# Redesigning a minibinder against 7,8-dihydroneopterin aldolase, one step at a time

The target is 7,8-dihydroneopterin aldolase, and the binder is a 63-residue minibinder.

Target sequence: MTQGRLVLQGLVFHAYHGHCPEEAVLGGRFVVDVEMRLSLAEIQDDLSRTVDYAQVYERVRQEVTGQRRRLIETLADQIAERLWQSYPQLEALTVRVHKPHAPLPGLFEDVYVEVDRRRAVSRAEAS

Starting binder sequence: SKEEIIKIQEEVFEKYMKIIREKIKEMYKDPENLKKDSPAYKDVHRLYQELNSINKFLYRLAQ

This is the structural model for those sequences.
């Protein structure tokens, strides 16, 4: 399997996601990671043969700065869905949405959700 | 000492969030208060930034 990994890690945004009313007013820091698994075989230094990470960034930015979501689970799922539909060549996708300043009454380093997508492996190709 | 830091954070969080929630409730009485350049918005945003800074400091102190 010649699968490679293209990663956008630590994409920082200010946005207003959250179920608490004060979050709609105050906003907060959101951090997004995107990990894409795809074949890097025969890329031949050609952008059309791989995923354009600048496009990925812009699609993520549009989702994060667009419709406010009450749950980061929903935001992460929407980001993942948009990327999954946009890049059928992806064999797997992981999206993490971090909320490091979540309004919680405790000490913590981070709060995040992680969603995954995978293509089904066909048994017909095993012959 | 980590136990004391955690207790301090919980008390600070409760005090700040109580004030912030009360101010936001008052802000909703006049739509002008919800504008980001309003004195009311800036005041509550400043308090939230202060809380975030204190939380960061206490987290590092507890390392």
């Amino acid at each position: 399997m010649t699968q490679g990994r293209l990663v956008l890690q630590g994409l920082v945004f200010h946005a207003y996601h959250g179920h608490c009313p004060e979050e709609a007013v105050l906003g907060g820091r959101f951090v997004v990671d995107v990990e894409m698994r795809l074949s890097l075989a025969e890329i031949q230094d050609d952008l059309s043969r791989t995923v354009d990470y600048a496009q990925v960034y812009e699609r993520v930015r549009q989702e994060v700065t667009g419709q406010r979501r009450r749950l980061i689970e929903t935001l992460a799922d929407q980001i993942a869905e948009r990327l999954w539909q946009s890049y059928p060549q992806l064999e797997a996708l992981t999206v993490r949405v971090h909320k490091p300043h979540a309004p919680l009454p405790g000490l913590f380093e981070d709060v995040y959700v992680e969603v995954d997508r995978r293509r089904a492996v066909s048994r017909a190709e095993a012959s | 000492s980590k136990e004391e830091i955690i207790k301090i954070q919980e008390e600070v969080f409760e005090k700040y969030m109580k004030i912030i929630r009360e101010k936001i409730k008052e802000m909703y009485k006049d739509p002008e208060n919800l504008k980001k350049d309003s004195p009311a918005y800036k005041d509550v945003h400043r308090l939230y930034q202060e809380l975030n800074s204190i939380n960061k400091f206490l987290y590092r102190l507890a390392q």

Every structure and every binding outcome below was computed, and nothing here was measured in a lab.

## 1. Asn55Gln

The first swap was Asn55Gln, in the binder's second helix. The model could not place the starting design on the target with any confidence, so there is no reliable account of what Asn55 touched. Gln carries the same amide group as Asn on a side chain one carbon longer.

Asn55Gln is predicted to be strongly favorable for binding, and it became the best design so far. With the swap in place, the model settled on a clear pose in which Gln55 hydrogen-bonds to the backbone of the target's Phe108 and also rests against that residue. The extra reach probably helps the amide get to the target's loop, though without a trustworthy "before" picture that is only an inference.

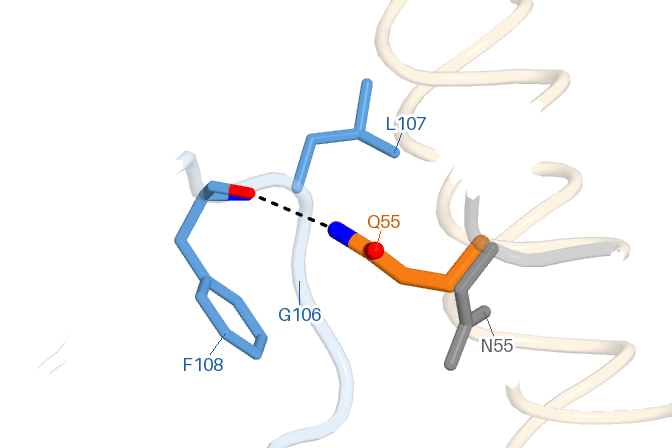
Close-up of Asn55Gln, with the old side chain in gray, the new one in orange and the target's Gly106, Leu107 and Phe108 in blue. Dashes in these pictures mark polar contacts in a single prediction; the text follows the consensus of the predictions, so the two can differ.

## 2. Tyr28Lys

Next came Tyr28Lys, near the end of the binder's first helix. Tyr28 had been packing against Val25, which sits on a helix of the target. The swap trades an aromatic ring for a flexible, positively charged chain.

Benchmarked against the best design so far, the Tyr28Lys variant ranked higher for predicted binding, so Lys28 was kept alongside Gln55. Oddly, the local contact got thinner: Lys28 only grazes the target's Pro21 and Val25. Elsewhere, Gln55 picked up a hydrogen bond to the backbone of the target's Gly106. The contacts at position 28 don't explain the gain. A positive charge in the neighborhood of the target's acidic Glu22 and Glu23 may help at a distance, but no salt bridge appeared.

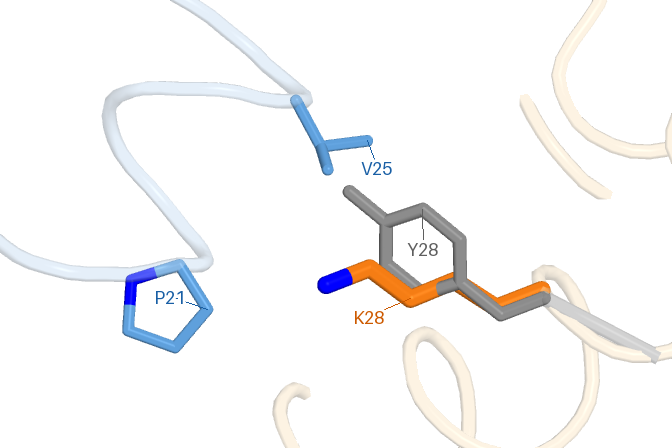
Close-up of Tyr28Lys with the target's Pro21 and Val25.

## 3. Ile6Leu

Ile6 is near the start of the binder's first helix, where it packed against Leu107 in a loop of the target. Ile6Leu keeps the side chain greasy and the same size, changing only where it branches.

Following Ile6Leu, the binder–target complex showed essentially unchanged predicted binding, and Ile6 stayed. Leu6 still covered the target's Leu107 and added contact with Gly106, while the binder's Tyr48 lost its contact with the target's Glu22. Two hydrophobic side chains of equal size are probably close to interchangeable here.

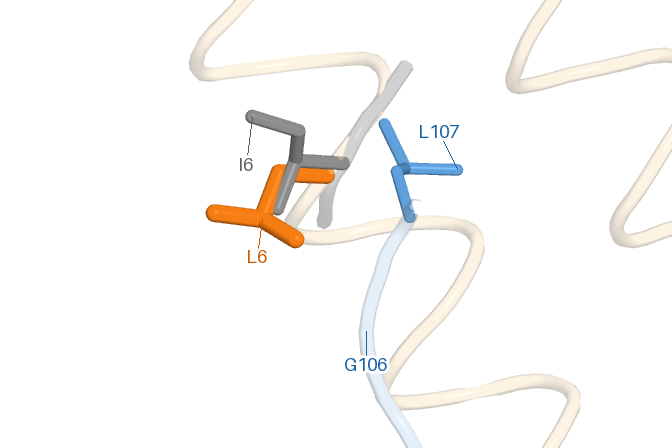
Close-up of Ile6Leu with the target's Gly106 and Leu107.

## 4. Arg21Asn and Tyr48Phe

This step made two swaps together. Arg21, in the binder's first helix, formed a salt bridge with the target's Glu22. Tyr48, in the second helix, packed on Glu22 and Leu26 of the target. Arg21Asn removes a positive charge, and Tyr48Phe removes only a hydroxyl.

The Arg21Asn and Tyr48Phe pair is predicted to be unfavorable for binding, so neither was carried forward. Asn21 was left just brushing the target's Glu22, while Phe48 kept both of Tyr48's contacts. The lost salt bridge is the more visible change, since neutral Asn cannot replace it, but the two swaps were never separated and the blame can't be assigned.

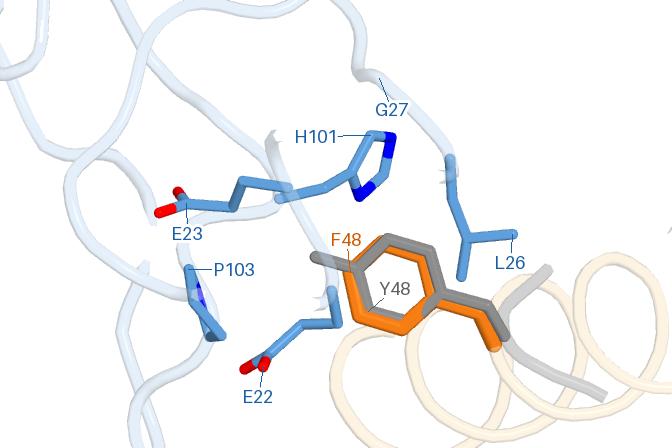
Close-up of Tyr48Phe with the target's Glu22, Glu23, Leu26, Gly27, His101 and Pro103.

## 5. Leu34Asp

Leu34 lies in the loop between the binder's two helices and made only a light contact with the target's Val25. Leu34Asp puts a negative charge in place of a hydrophobic side chain.

Benchmarked against the best design so far, the Leu34Asp variant ranked about equally for predicted binding, and Leu34 stayed. Asp34 made no steady contact with the target. Arg21 gained some packing on the target's Glu22 as Tyr48 lost its own. Leu34 contributed so little contact that there was probably not much to lose.

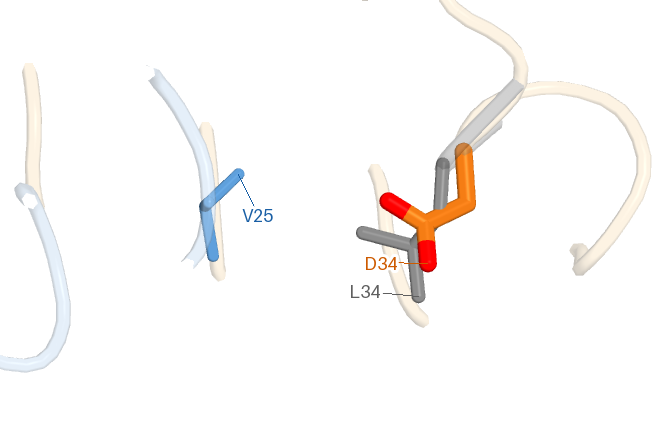
Close-up of Leu34Asp with the target's Val25.

## 6. Leu34Thr

The same loop position was tried again, still starting from Leu34 and its faint touch on the target's Val25. This time the replacement was Thr, which is smaller, polar and uncharged.

Following Leu34Thr, the complex showed practically unchanged predicted binding, and the best design so far stayed as it was. Thr34 had no steady contact either, and the same small exchange between Arg21 and Tyr48 at the target's Glu22 recurred. With a charged and a neutral polar residue giving the same result, this position looks tolerant.

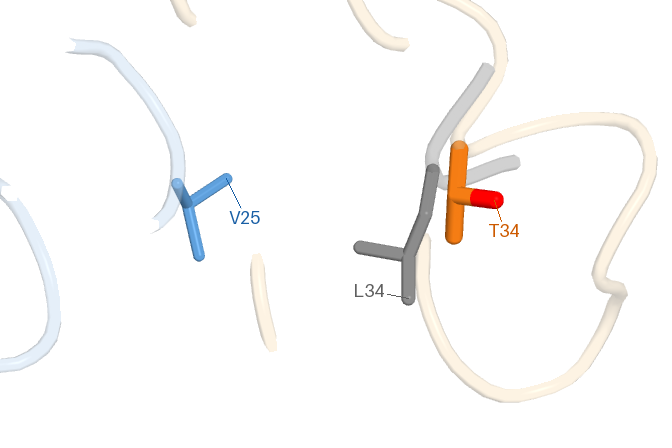
Close-up of Leu34Thr with the target's Val25.

## 7. Ile24Met

Ile24, in the binder's first helix, packed against Glu22, Val25 and Leu26 on the target's helix. Ile24Met swaps a compact branched side chain for a longer, more flexible one.

Ile24Met is predicted to be roughly neutral for binding, and Ile24 was retained. Met24 kept its hold on the target's Glu22 and Val25 and reached Pro21, but no longer packed on Leu26. Tyr48 also lost its contact with Glu22. Met is still hydrophobic, which probably explains why one contact could stand in for another.

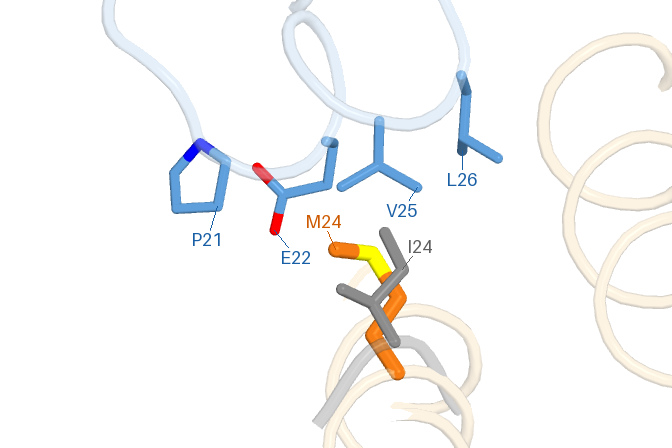
Close-up of Ile24Met with the target's Pro21, Glu22, Val25 and Leu26.

## 8. Ile24Leu

Position 24 came up again, with Ile24 still packing on the target's Glu22, Val25 and Leu26. Ile24Leu keeps the size and the hydrophobic character.

Benchmarked against the best design so far, the Ile24Leu variant ranked about equally for predicted binding, and Ile24 stayed in place. Leu24 touched the same three target residues. As with Met, the position seems to need a hydrophobic side chain of about this size more than any particular shape.

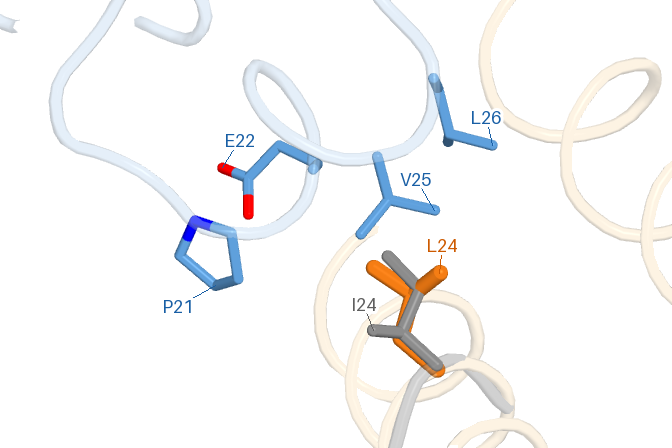
Close-up of Ile24Leu with the target's Pro21, Glu22, Val25 and Leu26.

## 9. Gln9Met

Gln9, in the binder's first helix, packed on Gly106 and Leu107 in the target's loop. Gln9Met replaces a polar amide with a hydrophobic side chain of similar length.

Following Gln9Met, the complex showed little or no change in predicted binding, and Gln9 was kept. Met9 packed on the same two target residues. Gln9 was not making a hydrogen bond to the target in this model, so dropping its amide probably cost little.

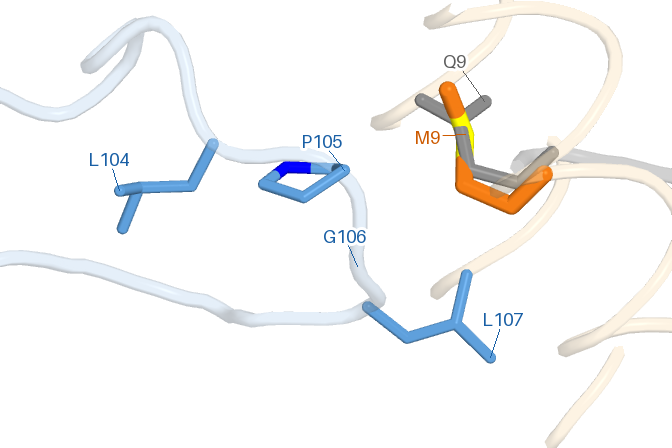
Close-up of Gln9Met with the target's Leu104, Pro105, Gly106 and Leu107.

## 10. Lys56Phe

Lys56, in the binder's second helix, hydrogen-bonded to the backbone of the target's Pro100 and Glu109 and packed against His101. Lys56Phe exchanges that charged chain for an aromatic ring.

Lys56Phe is predicted to be unfavorable for binding, so Lys56 remained. Phe56 found no steady contact with the target at all. A Phe side chain cannot form the hydrogen bonds that Lys made, which is the likeliest reason for the drop.

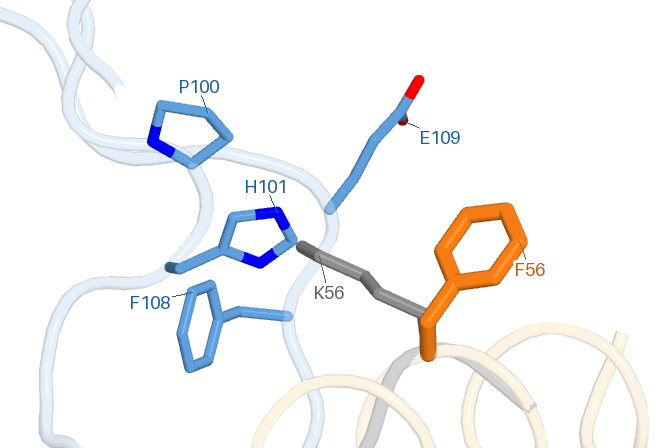
Close-up of Lys56Phe with the target's Pro100, His101, Phe108 and Glu109.

## 11. Val44Ala and Asn52Gln

Two swaps in the binder's second helix were made together. Val44 packed on the target's Leu26, and Asn52 packed on the target's His101. Val44Ala trims a side chain, while Asn52Gln lengthens one.

Benchmarked against the best design so far, the Val44Ala and Asn52Gln variant ranked higher for predicted binding, and both swaps were carried forward. Ala44 still packed on Leu26 and Gln52 on His101, while the binder's Ile24 added contact with the target's Pro21. That modest gain doesn't fully explain the result, and nothing shows which swap mattered more.

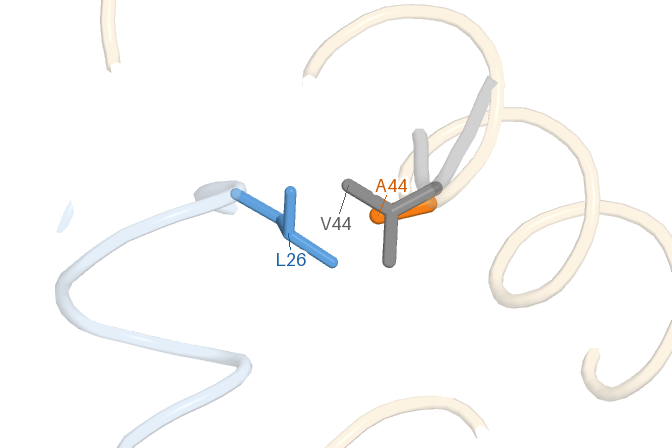
Close-up of Val44Ala with the target's Leu26.

## 12. Met17His and Tyr48Asn

Met17, in the binder's first helix, packed on the target's Glu22. Tyr48 in the second helix packed on Glu22 and Leu26. Met17His and Tyr48Asn were made together, and both put a more polar group in place of a larger or greasier one.

Following Met17His and Tyr48Asn, the complex showed impaired predicted binding, and both were dropped. His17 gained a hydrogen bond to the target's Glu22, but Asn48 kept only Leu26. Ile24 lost its contact with Pro21, and His45 lost its contact with Leu26. The smaller, non-aromatic Asn48 may account for some of this, though the pair was not split.

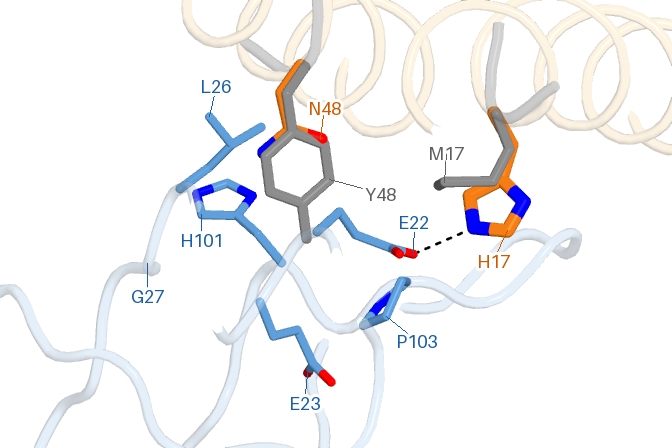
Close-up of Met17His and Tyr48Asn with the target's Glu22, Glu23, Leu26, Gly27, His101 and Pro103.

## 13. Tyr48Arg

Here Tyr48 was swapped alone, starting from the same packing on the target's Glu22 and Leu26. Tyr48Arg brings a long, positively charged side chain close to an acidic residue.

Tyr48Arg is predicted to be unfavorable for binding, so Tyr48 stayed. Arg48 kept its packing on Leu26 and hydrogen-bonded to the backbone of the target's Gly27, but made no salt bridge with Glu22. Elsewhere, Tyr41 lost its hydrogen bond to the backbone of Val25, and Lys36 and His45 lost packing on Tyr16 and Leu26. Arg probably doesn't replace the aromatic ring's packing.

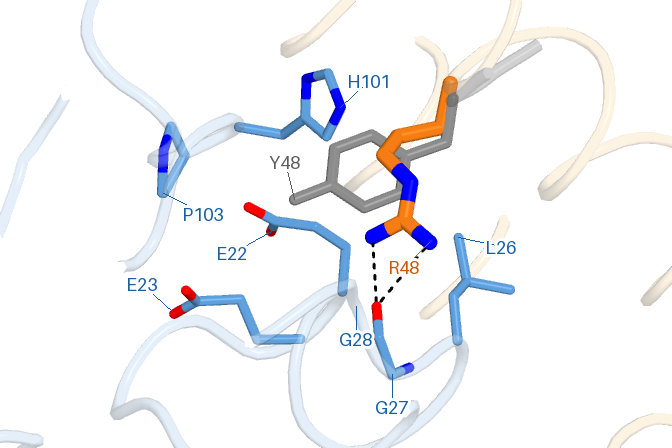
Close-up of Tyr48Arg with the target's Glu22, Glu23, Leu26, Gly27, Gly28, His101 and Pro103.

## 14. Tyr41Phe and Ala44Phe

Tyr41, in the binder's second helix, hydrogen-bonded to the backbone of the target's Val25 and packed on Val25 and Leu26. Ala44, one turn along, packed on Leu26. Tyr41Phe removes a hydroxyl, and Ala44Phe adds a bulky ring.

Benchmarked against the best design so far, the Tyr41Phe and Ala44Phe variant ranked far lower for predicted binding, and neither swap was kept. Phe41 still packed on Val25 and Leu26 but lost the hydrogen bond, as it must without a hydroxyl. Phe44 stayed on Leu26, while Ile24 lost its contact there. The missing bond and the added bulk are both plausible causes, and this step can't separate them.

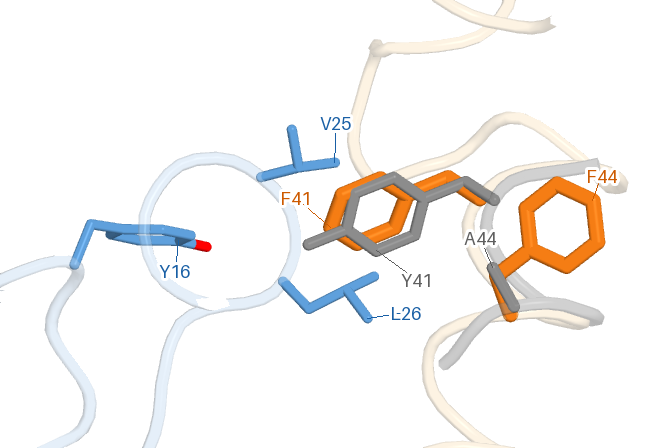
Close-up of Tyr41Phe and Ala44Phe with the target's Tyr16, Val25 and Leu26.

## 15. Phe13Met

Phe13, in the binder's first helix, packed against Pro103, Leu104 and Pro105 in a loop of the target. Phe13Met keeps a sizable hydrophobic side chain but gives up the ring.

Following Phe13Met, the complex showed impaired predicted binding, and Phe13 was retained. Met13 touched the same three residues, so the contacts alone don't show the loss. An aromatic ring often packs well against proline, which may be what Met lacks.

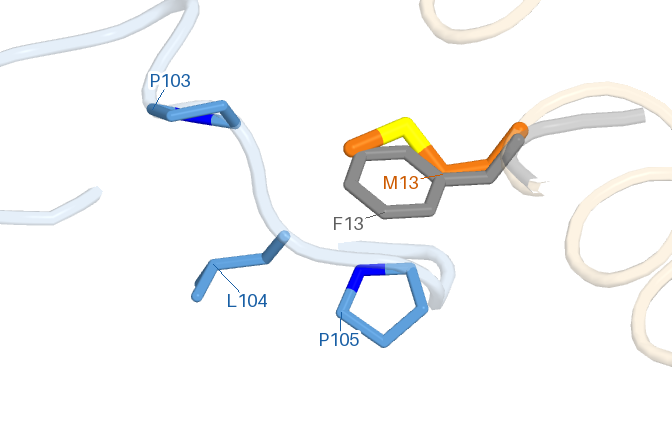
Close-up of Phe13Met with the target's Pro103, Leu104 and Pro105.

## 16. Phe13Ile

The same position was tested once more, with Phe13 again packing on the target's Pro103, Leu104 and Pro105. Ile is hydrophobic too, but shorter than Phe and not aromatic.

Phe13Ile is predicted to be strongly unfavorable for binding, so Phe13 stayed. Ile13 held on to Pro105 and touched Leu107, but gave up Pro103 and Leu104. Met17 moved onto those two, while Ile6 and Gln9 lost their packing on the loop. Ile is probably too small to fill the space left by the ring.

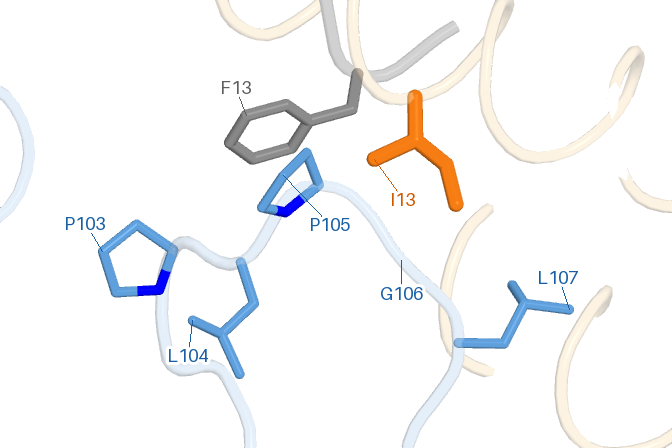
Close-up of Phe13Ile with the target's Pro103, Leu104, Pro105, Gly106 and Leu107.

## 17. Tyr41Met and Tyr59Lys

The last step paired two swaps in the binder's second helix. Tyr41 made its hydrogen bond to the backbone of the target's Val25 and packed on Val25 and Leu26. Tyr59 packed on Leu107, Phe108 and Glu109 and hydrogen-bonded to Glu109. Tyr41Met and Tyr59Lys remove both aromatic rings.

Benchmarked against the best design so far, the Tyr41Met and Tyr59Lys variant ranked far lower for predicted binding, and both were rejected. Met41 packed only on Val25. Lys59 formed a salt bridge with Glu109 and a hydrogen bond to the backbone of Phe108, but lost Tyr59's packing. The new charge pairing evidently didn't offset the combined losses in the model, though each swap's share is unknown.

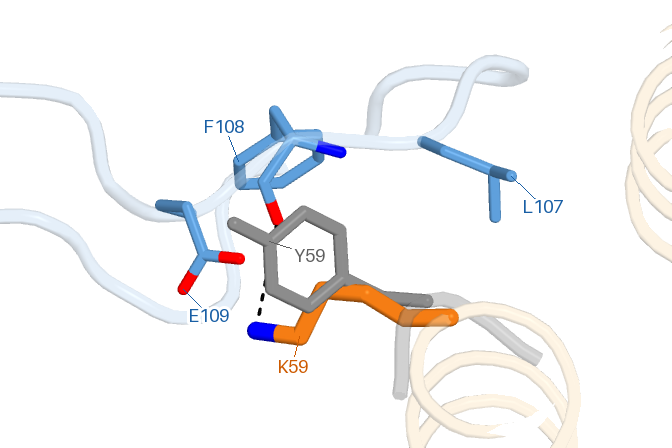
Close-up of Tyr59Lys with the target's Leu107, Phe108 and Glu109.

## The final design

The overall best is the design from step 11, carrying Asn55Gln, Tyr28Lys, Val44Ala and Asn52Gln. It is predicted to bind far better than the start, with a confidently modelled interface.

Final binder sequence: SKEEIIKIQEEVFEKYMKIIREKIKEMKKDPENLKKDSPAYKDAHRLYQELQSIQKFLYRLAQ

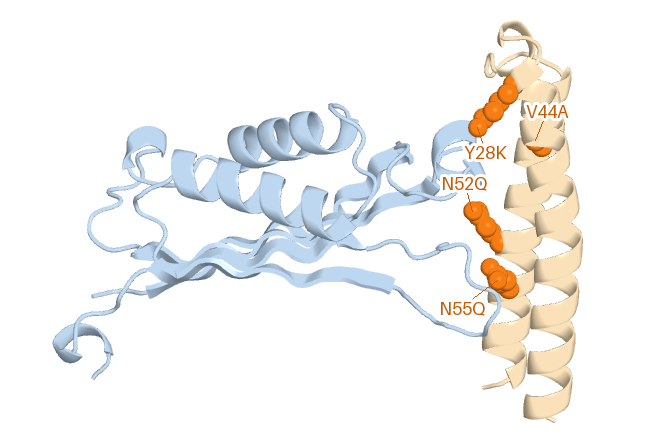
The whole final complex, with the target in pale blue, the binder in pale orange and the side chains that differ from the start as orange spheres.

## What this target wants from a binder

The predictions favor a binder that covers two neighboring surfaces: the target's helix around Pro21 to Leu26, and its loop from His101 to Glu109.

On the loop, the clearest requirement is an aromatic residue at binder position 13, since Met was worse and Ile much worse. Positions 6 and 9 also pack there but tolerated the one alternative each was given. Gln55 is favored over Asn, and Lys56 over Phe, though neither Gln55 nor Lys56 shows a contact in the final model. Tyr59 looks worth keeping, with the caution that it was only tested alongside a change at Tyr41.

On the helix, position 24 wants a medium-sized hydrophobic side chain, and Ile, Leu and Met all served. Tyr48 should stay: Arg was worse on its own, and Phe and Asn were worse in company. Tyr41 is probably valuable for combining packing with a hydrogen bond, since both pairs that removed that bond fell far. Arg21 offers a sensible charge match to the target's Glu22, but its loss was never tested alone. A small residue at position 44 is compatible with the best design, while Phe there came with a large drop in a paired step.

Lys28 is favored over Tyr for reasons the contacts leave open, and loop position 34 seems free to vary. Above all, the predictions advise against giving up well-packed aromatic rings for a new polar contact: at Tyr48, the one place that trade was tested alone, the new hydrogen bond did not make up for the loss.